# Shaping a minibinder for a methionyl-tRNA formyltransferase-like protein

The target is a methionyl-tRNA formyltransferase-like protein from Acidobacteriota, possibly a single domain of it. Its site combines helices, loops and a short stretch of strand, with hydrophobic, aromatic and charged side chains.

Target sequence: MQEEFEIFERMLSEAASRVAALYFQLPVAQLADAIYRERVYCYELYHQLRIRWNGFAFSLGGEVDKSGHPLFRGGPYAQAKPDLLVHEPGNMGRNLACVEVKPSIRPVAEFAEDLEKLTWFCDHAHYYRGIFLVYGSDDDETPGLDLLRARLRQAAEDRAIDLERICLMHHRGVGEQAARIQL

The starting minibinder, 91 residues long: GFDDPDLSNFELVRYAHELDRDDLYRLLARAAERPDDEDAFFLVLIPAIEHGLRRGDRDGLLEFLADVKADFPADLSDSDYRAYAAVVRAQ

Predicted structure:
Amino acid sequence: MQEEFEIFERMLSEAASRVAALYFQLPVAQLADAIYRERVYCYELYHQLRIRWNGFAFSLGGEVDKSGHPLFRGGPYAQAKPDLLVHEPGNMGRNLACVEVKPSIRPVAEFAEDLEKLTWFCDHAHYYRGIFLVYGSDDDETPGLDLLRARLRQAAEDRAIDLERICLMHHRGVGEQAARIQL
Amino acid sequence: GFDDPDLSNFELVRYAHELDRDDLYRLLARAAERPDDEDAFFLVLIPAIEHGLRRGDRDGLLEFLADVKADFPADLSDSDYRAYAAVVRAQ
Repeated sequence: MQEEFEIFERMLSEAASRVAALYFQLPVAQLADAIYRERVYCYELYHQLRIRWNGFAFSLGGEVDKSGHPLFRGGPYAQAKPDLLVHEPGNMGRNLACVEVKPSIRPVAEFAEDLEKLTWFCDHAHYYRGIFLVYGSDDDETPGLDLLRARLRQAAEDRAIDLERICLMHHRGVGEQAARIQL
Repeated sequence: GFDDPDLSNFELVRYAHELDRDDLYRLLARAAERPDDEDAFFLVLIPAIEHGLRRGDRDGLLEFLADVKADFPADLSDSDYRAYAAVVRAQ
């Protein structure tokens, strides 16, 4: 499944570059509390993937699709799908990727929860790889990628998180491709 | 079609990218009828704004936003309306 995963990763990277500005965060002018609509970002990302799918031999699903999946029963995540899933429905040997999406400004604890969830799906739902996609940047007093790496290291510290099977990705800004992060 | 009462959120987004402004207004009304899915309204509204921006019809888009605010005040808050209108005016 490595070649198929690499194809999906490239499609995801490109699809992210097509998510327009209004799907990120509303402009902060005169408002103290910006609203992140991460589910709206995820649905647009799904749309951009769908129109670029080009006969890719898997199905795209996940929380944005609300499809049922038998392997979700009986675990800590039985009712909580990842944001996106790449699989063949009814074929447990064809679970390619599970994706969690998070704005970069979220607390480390939320990163840890998503990374634990992705690890669980790789371990118990037999997904070949997880992807943790972080989008946006904190322009204020944050050095960007270095701080994000530090927060991701902290999120994974002393927890049941399998960073060998989780691809970390950063979608820094509008029009940019999502890119892999090395810790 | 887009008048199907059981459209998924994926179908809302697909139609929102395909439809013209008059059909998008009707689709907004359908999205507003989903009390347990607050995202559905914005899945239609945001592409509608993006289409208007790409077409360069700033004044028409501001009129559209004003109409949406008037007809869907529970779905489009004053703060969201001002933020979207500011984006449109900056173009």

All structures and binding effects here are model predictions, and experiments might show something different. Each variant is built on and compared with the best design so far, the incumbent. Substituted residues always belong to the binder, and the residues they touch belong to the target.

## 1. Positions 42 and 83

What follows from tyrosine in place of Phe42, which rests on Arg37, and glutamine in place of Ala83, which rests on Leu26?

Predicted affinity is about the same, so the starting design stays. Tyr42 only grazes Val40, while Gln83 lies against Pro27. Both positions seem able to change partners at little net cost.

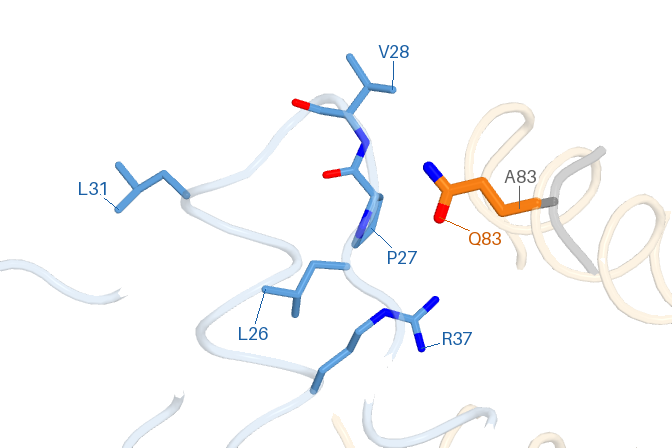
Glutamine replaces Ala83 near the target's Leu26 and Pro27, with the old side chain gray, the new one orange and target residues blue. Dashes in these pictures mark polar contacts in a single prediction; only those that persist from model to model count as bonds in the text.

## 2. Positions 46 and 84

Ile46 touches Leu22 and Tyr23, and Tyr84 touches Leu22 and Leu26. How does a variant fare with methionine in place of Ile46 and leucine in place of Tyr84?

Computed binding holds level, and neither substitution is kept. Met46 adds Val40 to its partners, Leu84 just brushes Leu26, and the binder's Glu50 gains a hydrogen bond to Tyr23. Gains and losses may cancel.

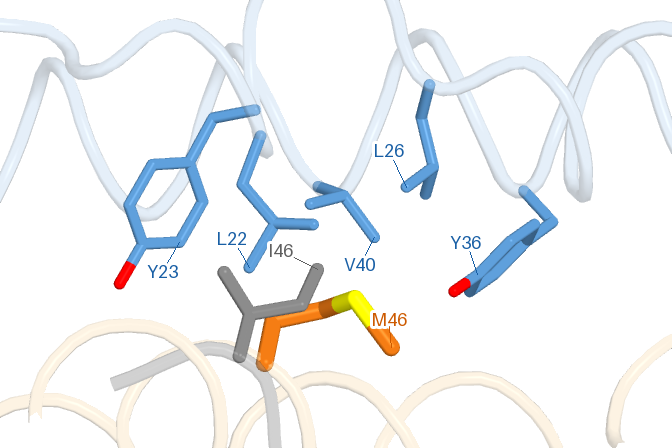
Methionine replaces Ile46, shown with the target's Leu22, Tyr23 and Val40.

## 3. Positions 46 and 83

What about phenylalanine in place of Ile46, over Leu22 and Tyr23, with methionine in place of Ala83, over Leu26?

No real change in affinity is expected, and the incumbent stands. Phe46 also reaches Val40 and Met83 keeps Leu26, but the binder's Pro47 leaves Tyr23. Larger hydrophobic groups apparently fit here without adding much.

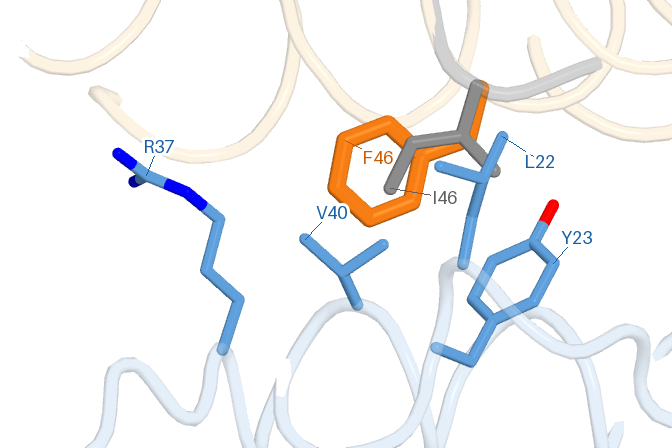
Phenylalanine replaces Ile46 beside the target's Leu22, Tyr23 and Val40.

## 4. Positions 79 and 80

Ser79 skims Leu31, and Asp80 forms a salt bridge with Arg37. What is the effect of arginine in place of Ser79 and glutamate in place of Asp80?

Predicted affinity increases, and this variant becomes the incumbent. Glu80 keeps the salt bridge and leans on Leu26, while Arg79 lightly touches Val28 and Asp33. Longer side chains may span the gap better, though neither can be credited alone.

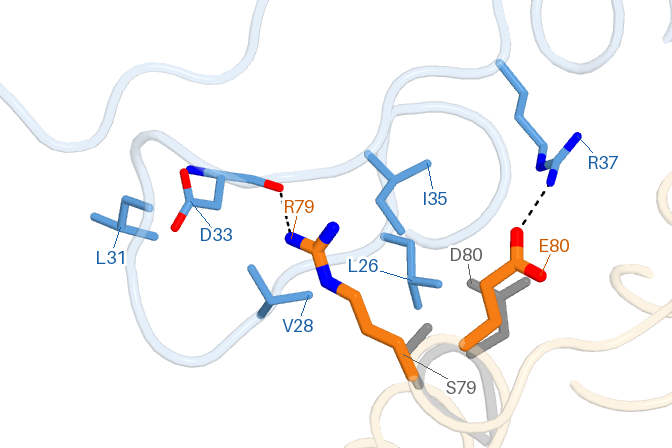
Arginine replaces Ser79 and glutamate replaces Asp80, near the target's Leu26, Val28, Asp33 and Arg37.

## 5. Positions 29 and 38

Ala29 has no steady target contact, and Glu38 only grazes Arg37. What comes of glycine in place of Ala29 and proline in place of Glu38?

Computed binding goes up, and both substitutions are carried forward. Neither new residue holds a steady contact, so the interface offers no explanation. Proline often suits the start of a helix and might steady the binder's third helix, but that is conjecture.

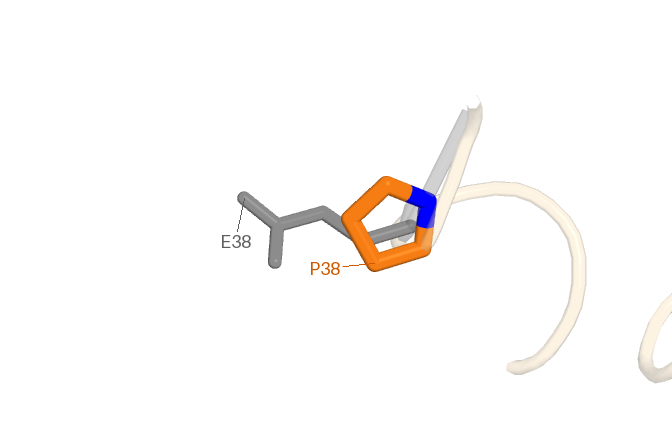
Proline replaces Glu38, with no target residue close enough to draw.

## 6. Positions 36 and 83

Asp36 sits in a loop with no lasting target contact, while Ala83 meets Leu26. How does binding respond to tryptophan in place of Asp36 and valine in place of Ala83?

The pair is expected to reduce affinity greatly and is dropped. Trp36 reaches Gly68, His69 and Pro70, Val83 shifts to Leu31, and the binder's Glu80 loses Leu26. The bulky ring may disturb the loop, or valine, branched near its backbone, may suit the helix less than glutamine or methionine.

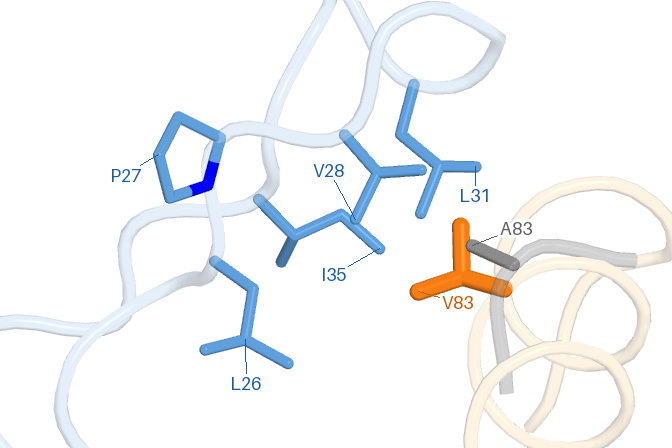
Valine replaces Ala83 near the target's Leu26 and Leu31.

## 7. Positions 81 and 84

Tyr81 has no steady target contact, whereas Tyr84 covers Leu22 and Leu26. What happens with leucine in place of each?

Predicted affinity decreases sharply, leaving the incumbent in place. Leu81 makes no steady contact, Leu84 keeps only Leu22, and the binder's Ala83 loses Leu26. Since variant 2 tolerates Leu84, suspicion falls on losing Tyr81, which may support the fold, although Met46 could have compensated there.

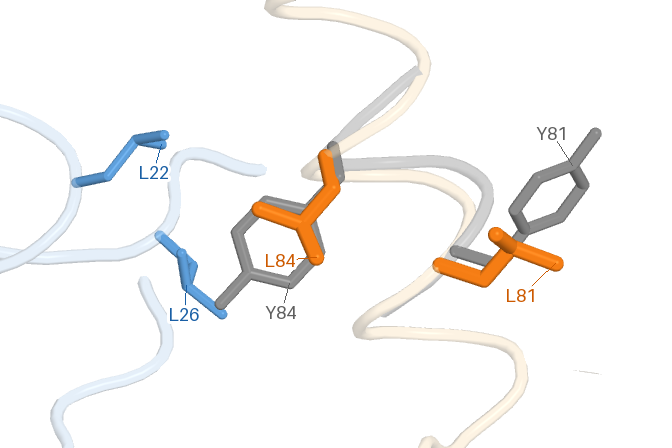
Leucines replace Tyr81 and Tyr84, shown with the target's Leu22 and Leu26.

## 8. Position 47

Pro47, within the third helix, rests against Tyr23. What does threonine in place of Pro47 do?

This substitution is expected to enhance affinity, and it joins the incumbent. Thr47 forms a hydrogen bond with Tyr23, which proline's side chain cannot do. Threonine also restores a backbone NH, so a more regular helix may contribute. Elsewhere, the binder's Arg14 settles against Arg50 and its Glu80 leaves Leu26.

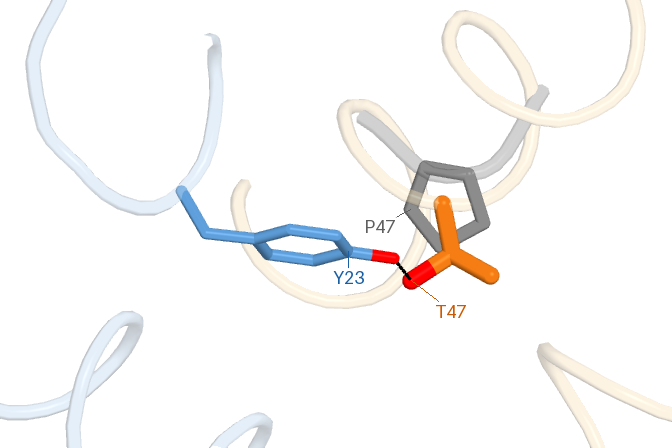
Threonine replaces Pro47 next to the target's Tyr23.

## 9. Positions 74 and 85

Neither Ala74, in a loop, nor Ala85, in the fifth helix, touches the target steadily. What results from aspartate in place of Ala74 and valine in place of Ala85?

Computed binding scarcely moves, and the alanines stay. The new residues also lack steady contacts, which probably explains the indifference.

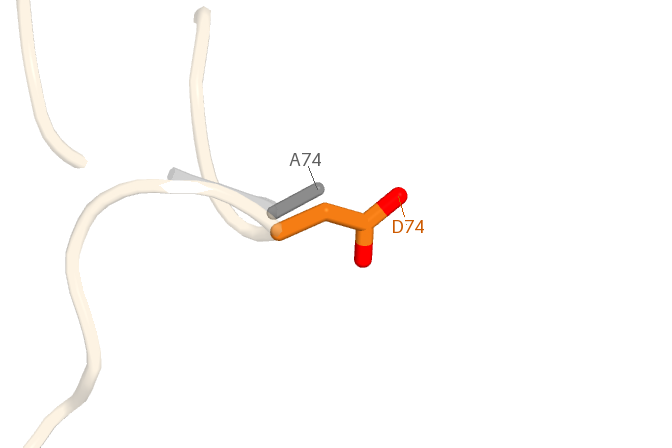
Aspartate replaces Ala74, with no target residue near enough to show.

## 10. Positions 47 and 82

Thr47 hydrogen-bonds to Tyr23, and Arg82 has no steady target partner. Where does affinity go with proline in place of Thr47 and alanine in place of Arg82?

Computed binding goes down steeply, so the variant is set aside. Pro47 touches Tyr23 without the hydrogen bond, and Ala82 makes no steady contact. This fits variant 8, but the loss exceeds that gain, so removing Arg82 may cost something too.

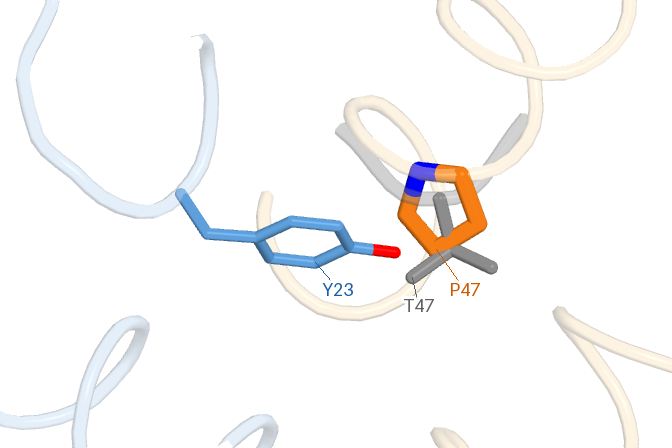
Proline replaces Thr47 beside the target's Tyr23.

## 11. Positions 10 and 14

Phe10 nestles among Tyr43, Tyr46, Gly61, Val64 and Asp65, while Arg14 lies against the similarly charged Arg50. What follows from leucine in place of Phe10 and asparagine in place of Arg14?

Predicted affinity is essentially unchanged, and the incumbent remains. Leu10 keeps those partners except Gly61, and Asn14 just skims His47 and Arg50. Leucine may fill the hollow adequately, or relief of charge repulsion may offset a looser fit.

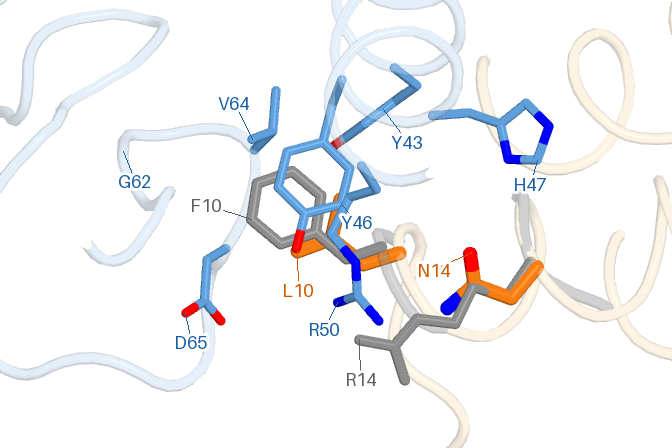
Leucine replaces Phe10 and asparagine replaces Arg14, near the target's Tyr43, Tyr46, Arg50 and Val64.

## 12. Position 39

Asp39 forms a salt bridge with Arg37 and touches Arg39 and Val40. What is the effect of glycine in place of Asp39?

Affinity is expected to stay much the same, and the aspartate is retained. Gly39 only brushes Arg39, Val40 and Tyr43. The salt bridge seems dispensable, perhaps because the binder's Glu80 also pairs with Arg37.

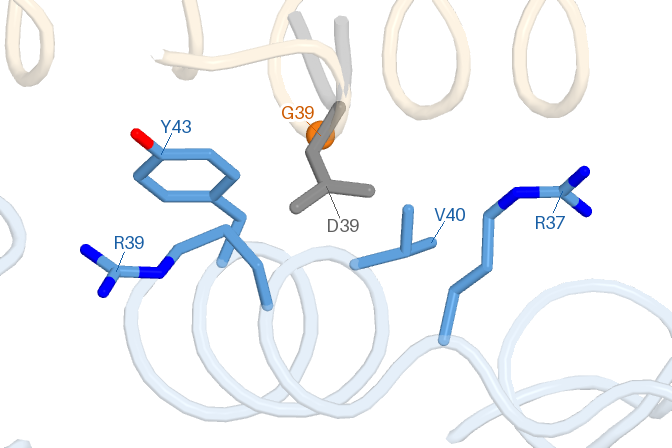
Glycine replaces Asp39 near the target's Arg37, Arg39 and Val40.

## 13. Positions 80 and 84

Glu80 pairs with Arg37, and Tyr84 lies across Leu22 and Leu26. How does a variant fare with aspartate in place of Glu80 and alanine in place of Tyr84?

A large decrease in predicted affinity rules it out. Asp80 preserves the salt bridge, but Ala84 has no steady contact. Uncovering the target's leucines is the likelier cause, though shortening the acid may contribute.

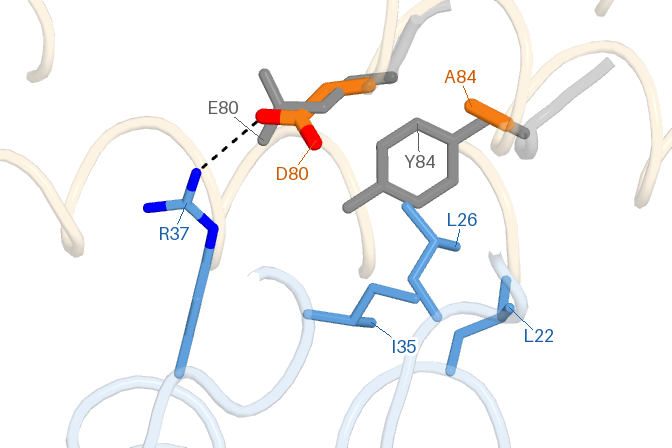
Aspartate replaces Glu80 and alanine replaces Tyr84, shown with the target's Leu22, Leu26 and Arg37.

## 14. Position 43

The binder's Leu43 sits against the target's Tyr43. What comes of valine in place of Leu43?

Computed binding is about level, so leucine stays. Val43 touches both Tyr23 and Tyr43, suggesting that a smaller hydrophobic side chain serves this aromatic surface about equally well.

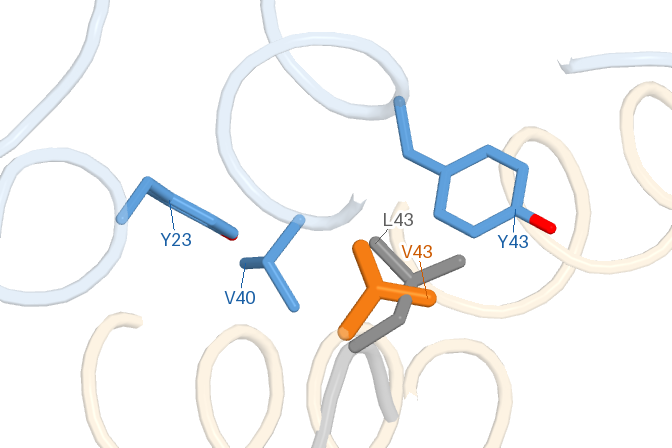
Valine replaces Leu43 near the target's Tyr23, Val40 and Tyr43.

## 15. Positions 46 and 50

Ile46 contacts Leu22 and Tyr23, while Glu50 touches Ala20 and Leu22 and hydrogen-bonds to the latter's backbone. What happens with tryptophan in place of Ile46 and leucine in place of Glu50?

Predicted affinity decreases markedly, and the variant is discarded. The modelled placement is too uncertain to read contacts from. Tryptophan may overfill a space that accepts methionine and phenylalanine, and leucine's side chain cannot hydrogen-bond, but neither explanation is established.

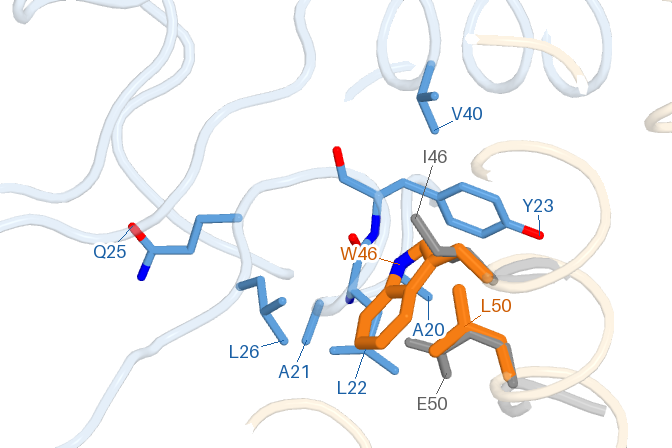
Tryptophan replaces Ile46 and leucine replaces Glu50, overlaid on the incumbent's pose near the target's Ala20, Leu22 and Tyr23.

## 16. Positions 10 and 17

Phe10 occupies the hollow by Tyr43, Tyr46 and Val64, and His17 touches His47 and hydrogen-bonds to Glu44. What does asparagine in place of each do?

Computed binding goes down a long way, and the incumbent holds. Asn10 hydrogen-bonds to Tyr43 and touches Tyr46 but loses Gly61, Val64 and Asp65. Asn17 has no steady partner. Small polar groups probably leave the first helix poorly anchored, with the blame hard to divide.

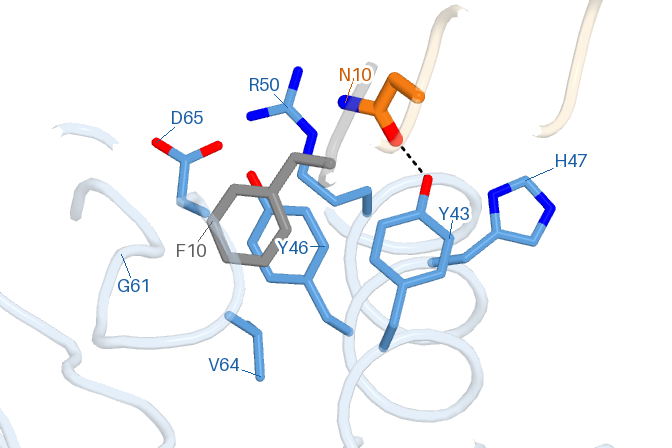
Asparagine replaces Phe10 near the target's Tyr43, Tyr46 and Val64.

## 17. Positions 42 and 79

Phe42 rests on Arg37, and Arg79 now lies against Val28 and Leu31. How does binding respond to aspartate in place of Phe42 and alanine in place of Arg79?

These substitutions are expected to reduce affinity and are not kept. Asp42 forms a salt bridge with Arg37, but the binder's Asp39 loses its own, and Ala79 makes no steady contact. Swapping one bridge for another may not repay the lost packing.

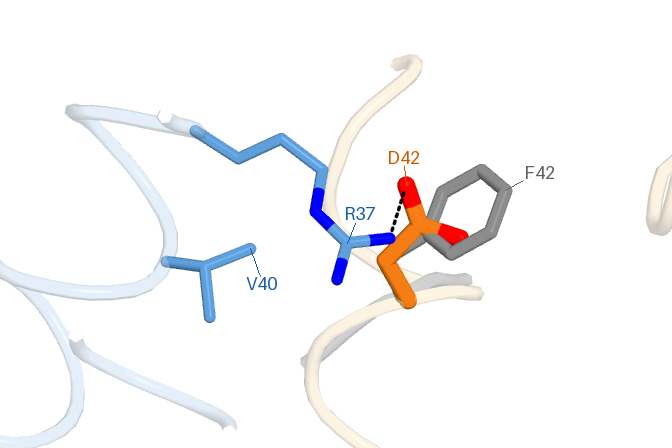
Aspartate replaces Phe42 beside the target's Arg37 and Val40.

## 18. Position 13

Val13 sits against Tyr43, Tyr46 and His47. What results from methionine in place of Val13?

Predicted affinity decreases, so valine stays. Met13 keeps Tyr43 and His47 and reaches Tyr23 and Glu44, but gives up Tyr46. Compact valine probably fits this spot better than a long, flexible chain.

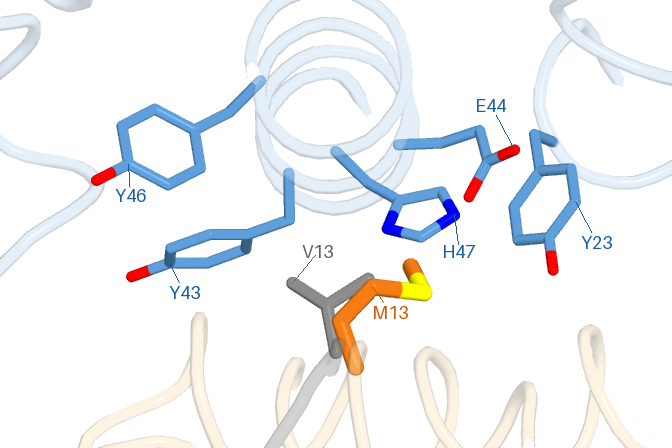
Methionine replaces Val13 among the target's Tyr23, Tyr43, Glu44, Tyr46 and His47.

## What the predictions favor

The best design is variant 8, which carries Gly29, Pro38, Thr47, Arg79 and Glu80. Its predicted affinity is far above that of the start, and its interface is modelled with confidence.

Its sequence: GFDDPDLSNFELVRYAHELDRDDLYRLLGRAAERPDDPDAFFLVLITAIEHGLRRGDRDGLLEFLADVKADFPADLSDREYRAYAAVVRAQ

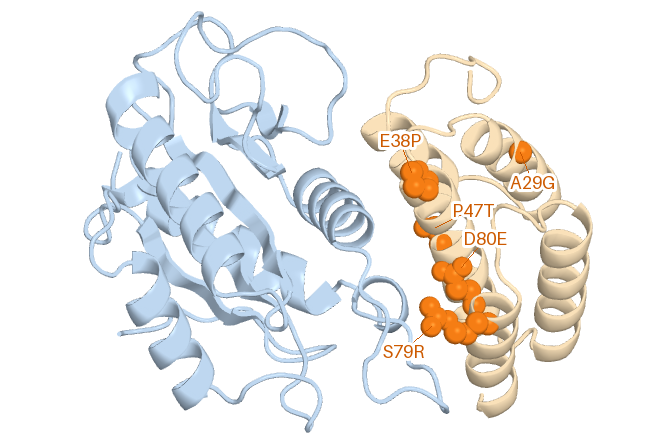
The final complex shows the target in pale blue, the binder in pale orange and side chains that differ from the start as orange spheres.

Against the target's Tyr43, Tyr46 and His47, the predictions favor a sizeable hydrophobic residue at binder position 10 and compact valine at 13, with His17 bonding to Glu44. Around the target's Leu22, Tyr23 and Leu26, they favor hydrophobic residues at 43 and 46, threonine's hydrogen bond at 47, glutamate at 50 and a large side chain such as tyrosine at 84. Arg79 and Glu80 together suit the stretch from the target's Val28 to Arg37. Gly29 and Pro38 help as a pair, for reasons the contacts do not reveal.

The clearest single substitutions to avoid are proline at 47 and methionine at 13. Paired results also warn against asparagines at 10 and 17, tryptophan at 36 or 46, valine at 83, leucine at 50, aspartate at 42, and alanine at 79 or 84. Even the binder's Tyr81 and Arg82, which lack steady target contacts, look safer left in place.